Target, a CHAD domain-containing protein from Trichoderma: MSTQPTAAALTDRFSRAYAVLRQKRLVYLREASALQRQTEDPWLVSRGLREVAYELVRVSERLLHLRELMRDCRVDCGVLGEDMESLTLEIEDDFVRLMREAGEVSRGRGAGTQVHHFFWFYGHA

Starting binder, a nanobody (VHH): QVQLVESGGGLVQAGGSLRLSCAASGANARRLLMTWFRQAPGKEREFVAAVTSRSGITTYLPSVKGRFTISRDNAKNTVYLQMSSLKPEDTAVYYCGGIGLLSLFFFVGFAYWGQGTQVTVSS

Co-folded model of the target and the binder:
Amino acid sequence: MSTQPTAAALTDRFSRAYAVLRQKRLVYLREASALQRQTEDPWLVSRGLREVAYELVRVSERLLHLRELMRDCRVDCGVLGEDMESLTLEIEDDFVRLMREAGEVSRGRGAGTQVHHFFWFYGHA
Amino acid sequence: QVQLVESGGGLVQAGGSLRLSCAASGANARRLLMTWFRQAPGKEREFVAAVTSRSGITTYLPSVKGRFTISRDNAKNTVYLQMSSLKPEDTAVYYCGGIGLLSLFFFVGFAYWGQGTQVTVSS
Repeated sequence: MSTQPTAAALTDRFSRAYAVLRQKRLVYLREASALQRQTEDPWLVSRGLREVAYELVRVSERLLHLRELMRDCRVDCGVLGEDMESLTLEIEDDFVRLMREAGEVSRGRGAGTQVHHFFWFYGHA
Repeated sequence: QVQLVESGGGLVQAGGSLRLSCAASGANARRLLMTWFRQAPGKEREFVAAVTSRSGITTYLPSVKGRFTISRDNAKNTVYLQMSSLKPEDTAVYYCGGIGLLSLFFFVGFAYWGQGTQVTVSS
């Protein structure tokens, strides 16, 4: 009972968890770049880019859960919280860009069809 | 917490132009993915355009790409849809939306919608 972690120890653990998520984003972005350079089948590239985009959304979900854990443990790291918010916004950019590129690759002139279908589904929810 | 008010709709002849505005107010409005959707009578609501909050990455419904431009002015918390080369099939009520990414994918967080502005394109 009295062995609960200190605020500093919890902050360090949350910072390391955040760093893992930040690294996962970078890995997924490198995978997207590799797909565009190494794969000549436009349908496979398009599918791969959409899959990376959805994996990035899952990183955002994990950031949400991490922030909820920080709140539950009453850890308020203003800088860490700002970093997490910034990463979420970067992922928003990545998602929209990858979905746009996936449509463009498969149709040759760009098609927000995949992005349009995604927004249509959630815009009606 | 976020309120969105569209304006700029009206009646215009085919080939004409209009600029729609979406004034956003409230905390965190600048951090939302901003969108335009439209709905014509008897039809499903249709995505038109989106712009991201951080870098302003845009994407468009294919039928409006090249004719419509979405933009945002973060200093004024305002999003615009510049419409040109308008066609009768663009006739609809246009809605501004502000969406967090997780709300878009998991229905978690906040999505905000305006009341809409009517655009009518006559031949």

The site is mostly helical. In the starting design, the binder's CDR1 and CDR2 loops meet an acidic stretch of the target (Glu85, Glu90, Glu92 and Asp93) beside the hydrophobic Val96. The binder's framework residues Phe37 and Phe47 lie against target Phe119, while CDR3 brings leucines and phenylalanines to target Tyr54, Val57, Phe95 and Phe118.

Residues are numbered sequentially along each chain, not by an antibody scheme. All structures and binding outcomes here are predicted rather than measured.

## Design 1: positions 52 and 99

The predicted effect of changing Thr52 to Arg and Ile99 to Arg is to weaken binding greatly. In CDR2, Thr52 sits against target Glu92, Asp93 and Val96 and hydrogen-bonds to Asp93, while Ile99 in CDR3 has no consistent contact. The variant cannot be placed reliably on the target. Arginine may be too large for position 52 despite the acids nearby, but either change could be responsible.

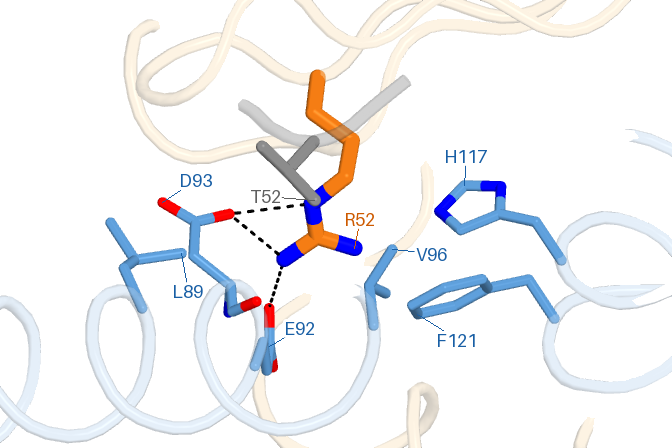
Thr52 to Arg near target Glu92, Asp93 and Val96, with the old side chain gray, the new one orange and target residues blue. Dashes in these pictures mark polar contacts in a single prediction; some don't hold up in repeat predictions, and the text doesn't count them.

## Design 2: position 57

Ile57 to Val gives far weaker predicted binding than the best design so far, still the starting sequence. Ile57 in CDR2 rests on target Asp93, Val96 and Arg97. Valine keeps the branching and is just one carbon smaller, yet no dependable complex emerges, which suggests a very particular fit.

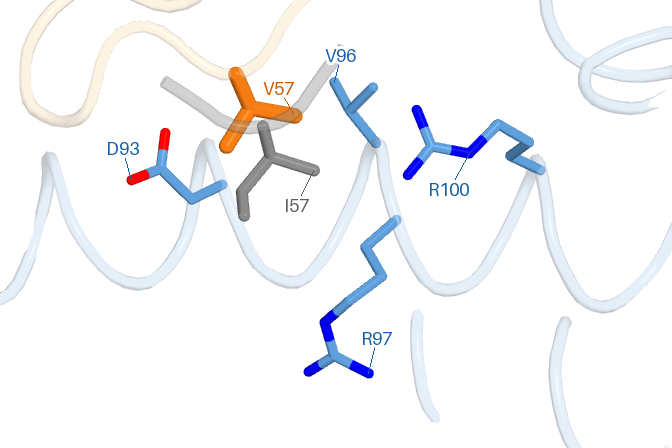
Ile57 to Val beside target Asp93, Val96 and Arg97.

## Design 3: positions 54 and 57

Relative to the best design so far, Arg54 to Asn with Ile57 to Trp makes a much poorer predicted binder. Arg54 in CDR2 forms a salt bridge with target Glu90, hydrogen-bonds to Ser86 and lies along Leu89. Asparagine lacks that charge and reach, and tryptophan is much bulkier than isoleucine. The binder's placement becomes uncertain, and the two effects cannot be separated.

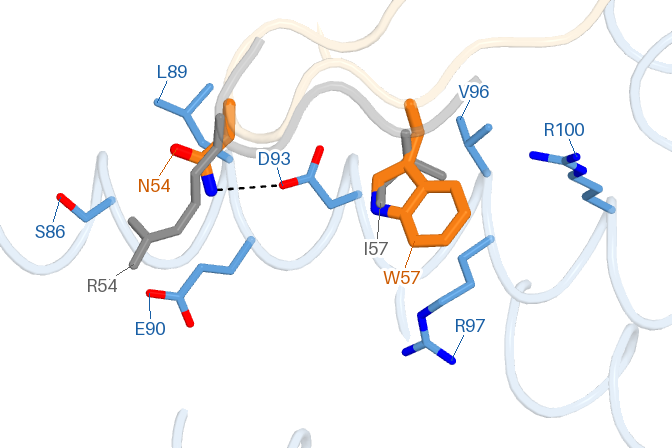
Arg54 to Asn and Ile57 to Trp, with target Ser86, Leu89, Glu90, Val96 and Arg97.

## Design 4: positions 57 and 104

With Ile57 to Met and Leu104 to Phe, binding would probably be severely compromised. Leu104 in CDR3 contacts target Phe118 and Tyr122. Both changes preserve hydrophobic character but alter shape, and no reliable binding mode remains. Flexible methionine may replace isoleucine poorly, though the new ring at 104 could also be at fault.

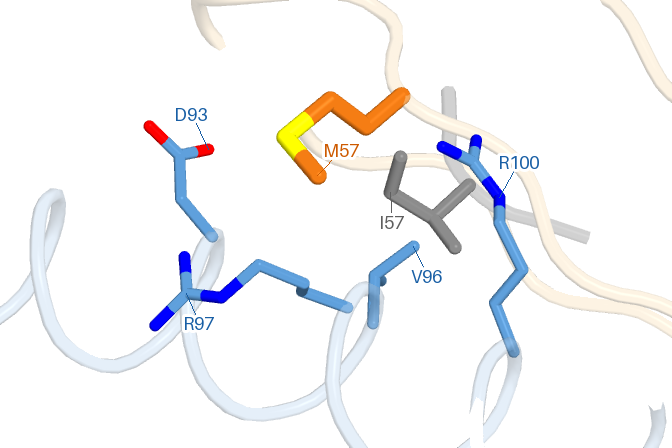
Ile57 to Met beside target Asp93, Val96 and Arg97.

## Design 5: position 57

The interface with Ile57 to Tyr is likely far worse than that of the best design so far. The variant has no convincing placement on the target. A large aromatic ring serves no better than the smaller valine, so the surface around target Val96 seems to select for shape as well as hydrophobicity.

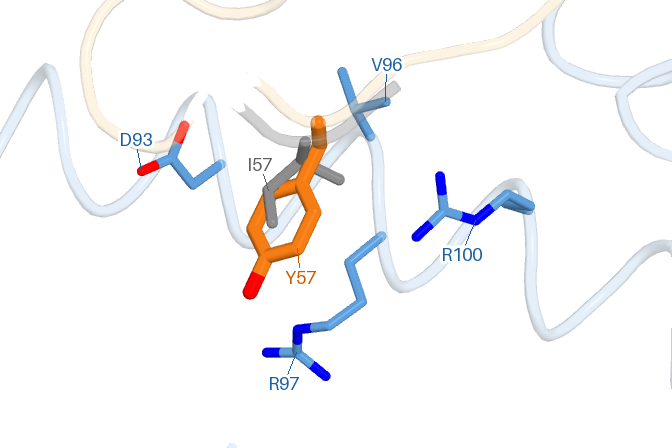
Ile57 to Tyr beside target Asp93, Val96 and Arg97.

## Design 6: position 53

Changing Ser53 to Ala is predicted to strengthen binding. This CDR2 serine hydrogen-bonds to target Glu92 through both backbone and side chain, and alanine keeps only the backbone bond. The contacts alone do not explain the gain, though the serine's bond may not repay the cost of taking its hydroxyl out of water. Ala53 is carried forward.

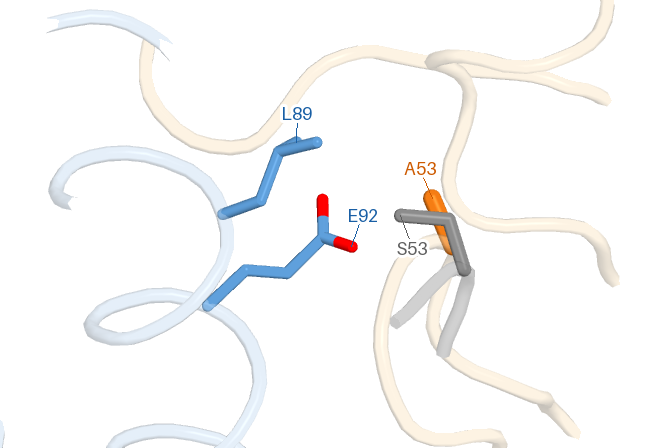
Ser53 to Ala near target Leu89 and Glu92.

## Design 7: position 55

Ser55 to Arg comes out weaker in predicted binding than the best design so far. Ser55 in CDR2 holds target Asp93 with backbone and side-chain hydrogen bonds. Arginine keeps the backbone bond and leans on Asp93 without forming a salt bridge. A short, well-placed hydroxyl appears more useful here than a positive charge on a long side chain.

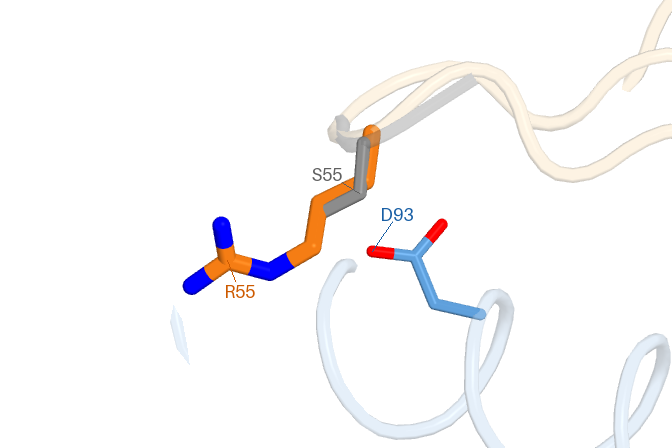
Ser55 to Arg beside target Asp93.

## Design 8: position 57

Relative to the best design so far, Ile57 to Arg makes a far poorer predicted binder. Isoleucine's packing gives way to an uncertain complex. Arginine could in principle pair with target Asp93, but it abandons the compact shape and would bring positive charge near target Arg97 and Arg100.

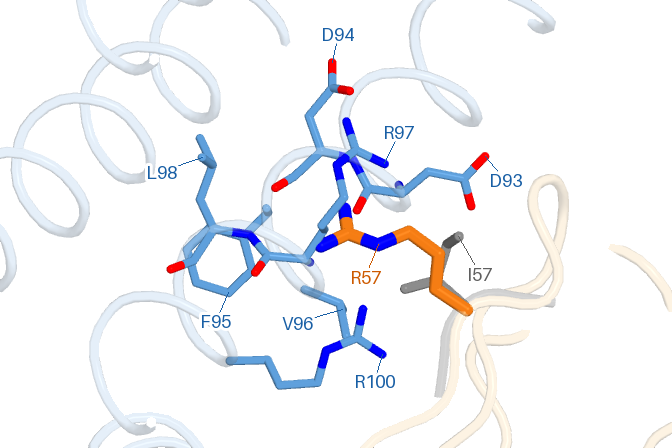
Ile57 to Arg, overlaid on the earlier pose, with target Asp93, Val96, Arg97 and Arg100.

## Design 9: positions 52 and 58

Changing Thr52 to Arg and Thr58 to Asn would probably compromise binding badly. Thr58 in CDR2 bonds to target Arg100 through its backbone, which asparagine could also do. That makes crowding at position 52 the likelier cause, although neither change is isolated and the variant yields no trustworthy contacts.

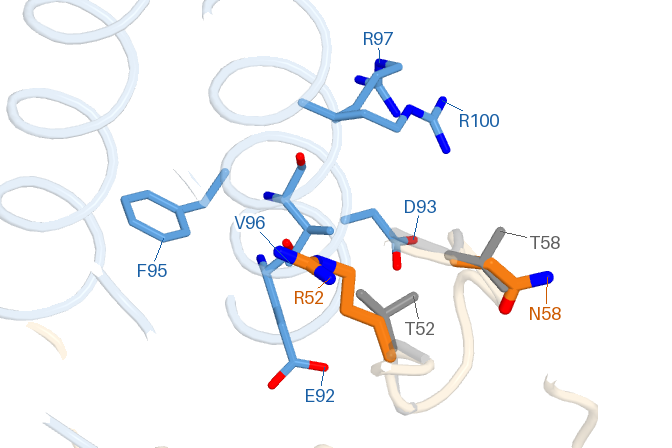
Thr52 to Arg and Thr58 to Asn, overlaid on the earlier pose, with target Asp93, Val96 and Arg100.

## Design 10: position 53

The interface with Ala53 to Tyr is likely about equal to that of the best design so far. Tyrosine retains the backbone bond to target Glu92 and adds packing on Leu89. Elsewhere, binder Lys65 comes near the similarly charged target Arg107. There seems to be room for a ring at 53 but no net benefit, so alanine stays.

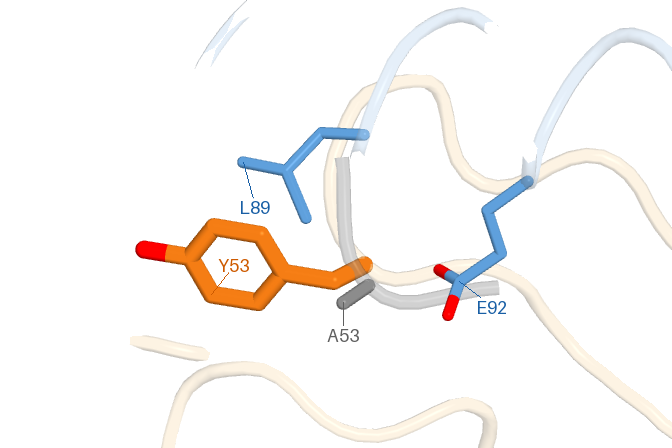
Ala53 to Tyr near target Leu89 and Glu92.

## Design 11: position 52

The expected effect of Thr52 to Asp is to weaken binding sharply. The binder no longer settles into a reliable position. Aspartate is close to threonine in size, but replaces a hydrogen-bond donor and a methyl group with a negative charge next to target Glu92 and Asp93. Repulsion and the loss of the Asp93 bond are plausible causes.

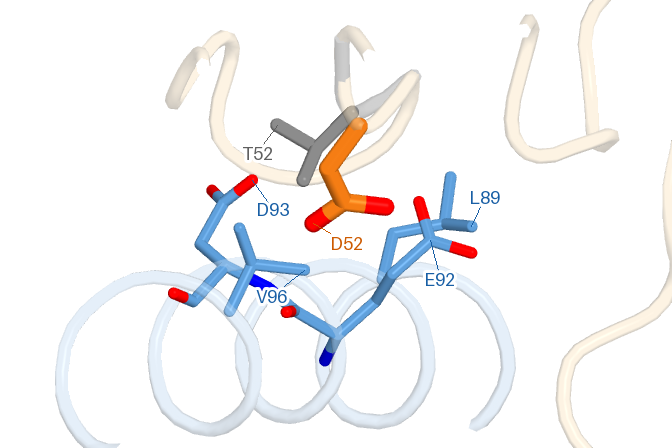
Thr52 to Asp, overlaid on the earlier pose, with target Glu92, Asp93 and Val96.

## Design 12: position 57

Against the best design so far, Ile57 to Pro is predicted to bind far more weakly. No credible complex results. Proline restricts the backbone and removes its amide hydrogen, and like the other replacements it probably cannot reproduce isoleucine's fit against target Asp93, Val96 and Arg97.

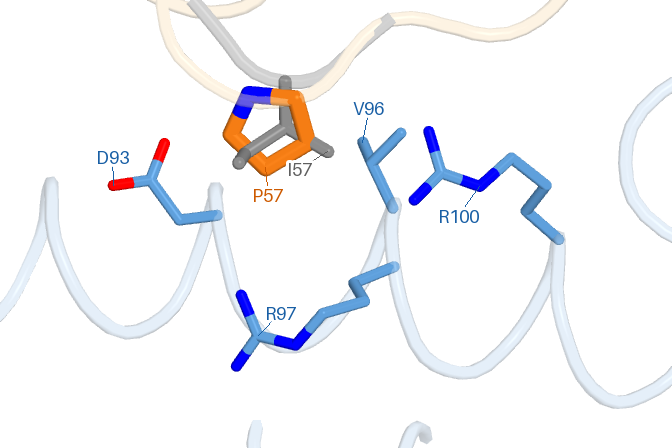
Ile57 to Pro, overlaid on the earlier pose, with target Asp93, Val96 and Arg97.

## Design 13: position 33

Leu33 to Glu makes a much poorer predicted binder than the best design so far. Leu33 in CDR1 touches target Glu92 and Phe119, whereas the variant's contacts are uncertain. A carboxylate probably suits neither neighbor, repelling the acid and offering the ring less hydrophobic surface.

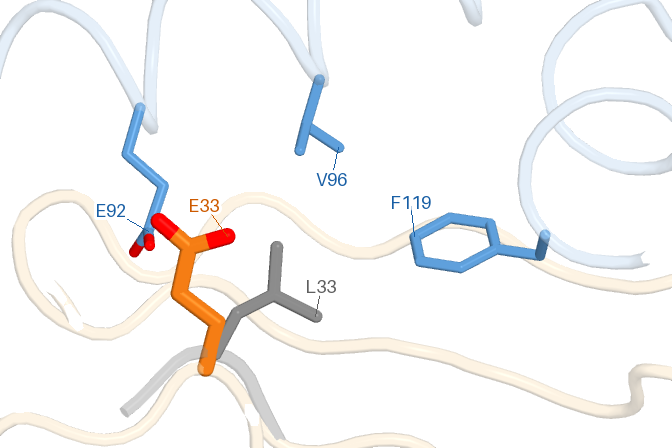
Leu33 to Glu, overlaid on the earlier pose, with target Glu92, Val96 and Phe119.

## Design 14: positions 106 and 108

With Phe106 to Gln and Val108 to Gly, both in CDR3, binding would probably improve. Phe106 lies against target Glu61, while glutamine makes no lasting contact, and neither does valine or glycine at 108. Binder Lys65 also approaches target Arg107, so the contacts offer no clear explanation. Removing a hydrophobic ring from beside an acid may help, as may a more flexible loop. Both changes are carried forward.

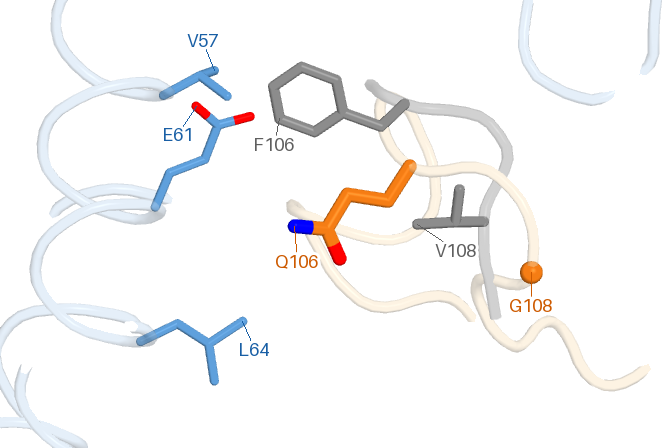
Phe106 to Gln and Val108 to Gly, with target Val57, Glu61 and Leu64.

## Design 15: positions 104 and 105

Leu104 to Ile with Phe105 to Leu gives an interface likely on a par with the best design so far. Position 104 keeps target Phe118 and picks up Tyr54 and Phe95. Position 105 gives up those same two residues, keeps target Val57, and meets Arg58 and Glu61. Binder Leu33 also gains a backbone bond to target Glu92 and contact with Val96. The hydrophobic packing seems to be redistributed without net gain, and neither change is kept.

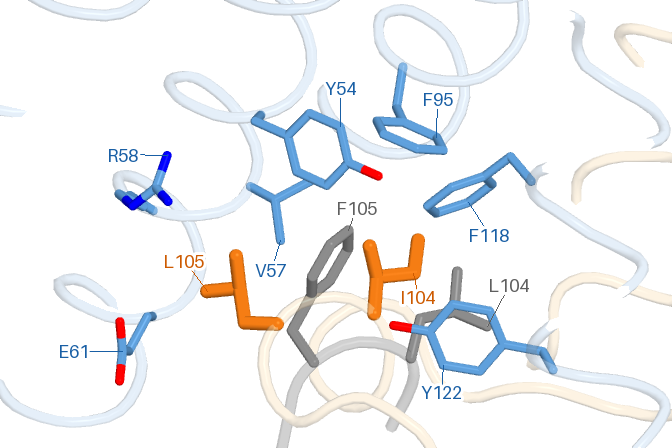
Leu104 to Ile and Phe105 to Leu, with target Tyr54, Val57, Phe95 and Phe118.

## Design 16: positions 52 and 99

Changing Thr52 to Asp and Ile99 to Arg is predicted to weaken binding greatly. Ile99 only grazes target Glu92 in the best design so far, and the variant has no well-defined placement. Asp52 is already very damaging alone, so arginine at 99 fails to rescue it, while its own effect remains unknown.

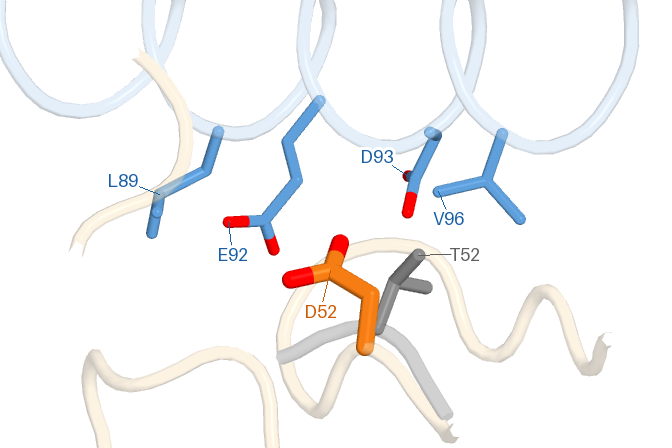
Thr52 to Asp, overlaid on the earlier pose, with target Leu89, Glu92, Asp93 and Val96.

## Design 17: positions 53 and 108

Ala53 to Ser with Gly108 to Val gives weaker predicted binding than the best design so far. Both restore starting residues. Serine regains its side-chain bond to target Glu92, and valine still has no regular contact. Binder Leu33 gains contact with target Val96, while binder Leu102 loses target Leu64. The result agrees with the earlier preference for alanine over serine, though position 108 may contribute.

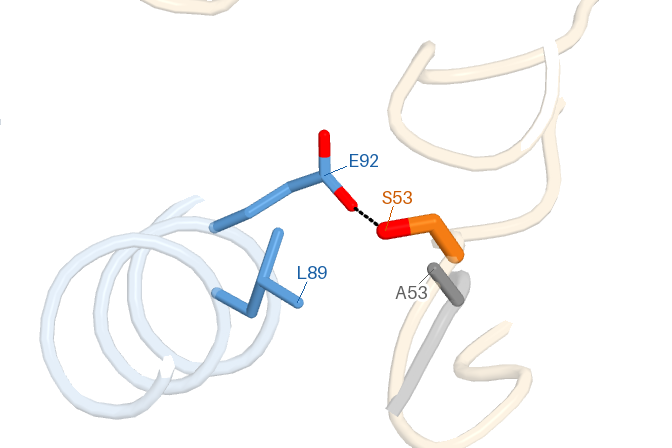
Ala53 to Ser near target Leu89 and Glu92.

## Design 18: position 100

Relative to the best design so far, Gly100 to Arg makes a better predicted binder. This CDR3 glycine has no stable contact, whereas arginine forms salt bridges with target Glu85 and Glu92. Binder Leu101 gains a backbone bond to target Glu92, as binder Ala53 loses its bond and Thr52 its packing there. In the framework, Leu61 and Pro62 gain contact with target His116 and Thr113, respectively. Pairing with both acids probably drives the improvement, and the change is kept.

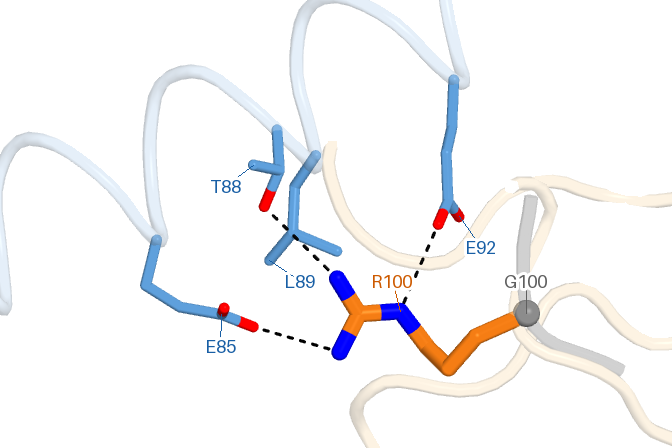
Gly100 to Arg among target Glu85, Thr88, Leu89 and Glu92.

## The resulting binder

Design 18 is the best overall: QVQLVESGGGLVQAGGSLRLSCAASGANARRLLMTWFRQAPGKEREFVAAVTARSGITTYLPSVKGRFTISRDNAKNTVYLQMSSLKPEDTAVYYCGGIRLLSLFQFGGFAYWGQGTQVTVSS

It carries Ser53 to Ala, Gly100 to Arg, Phe106 to Gln and Val108 to Gly. Its interface is modelled with confidence, and its predicted binding is far better than that of the starting design.

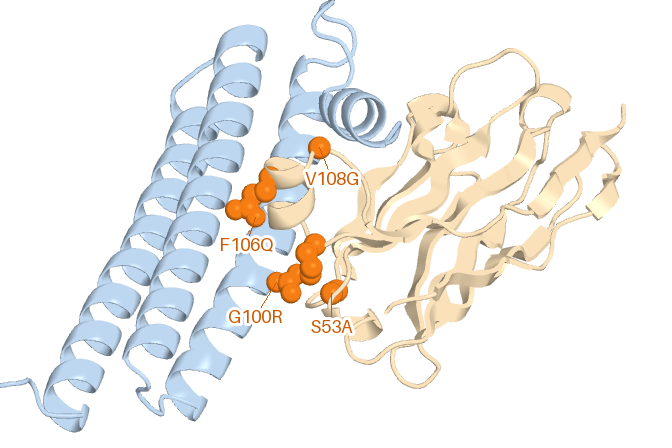
The final complex, with the target pale blue, the binder pale orange and side chains that differ from the start as orange spheres.

## What this target wants

Along the target's acidic stretch, the predictions favor well-placed positive charge: binder Arg31 at target Glu85, binder Arg54 at target Glu90, and binder Arg100 between target Glu85 and Glu92. Target Asp93 appears best served by the short hydroxyl side chains of binder Thr52 and Ser55. Binder position 57 strongly favors isoleucine, while at 53 alanine beats serine and tyrosine does about as well as alanine.

Much of the remaining modelled interface is hydrophobic. Binder Leu33, Phe37, Phe47 and Ala50 surround target Phe119, and binder Leu101, Leu102, Leu104 and Phe105 cover target Tyr54, Val57, Leu64, Phe95 and Phe118. Isoleucine and leucine are tolerated together at binder positions 104 and 105, and Gln106 and Gly108 are favored as a pair despite making no steady contact.

The predictions argue against acidic side chains at binder positions 33 and 52, arginine at 55, and replacing Ile57, even with valine. Arginine at 52 is also suspect, although it appears only alongside other changes.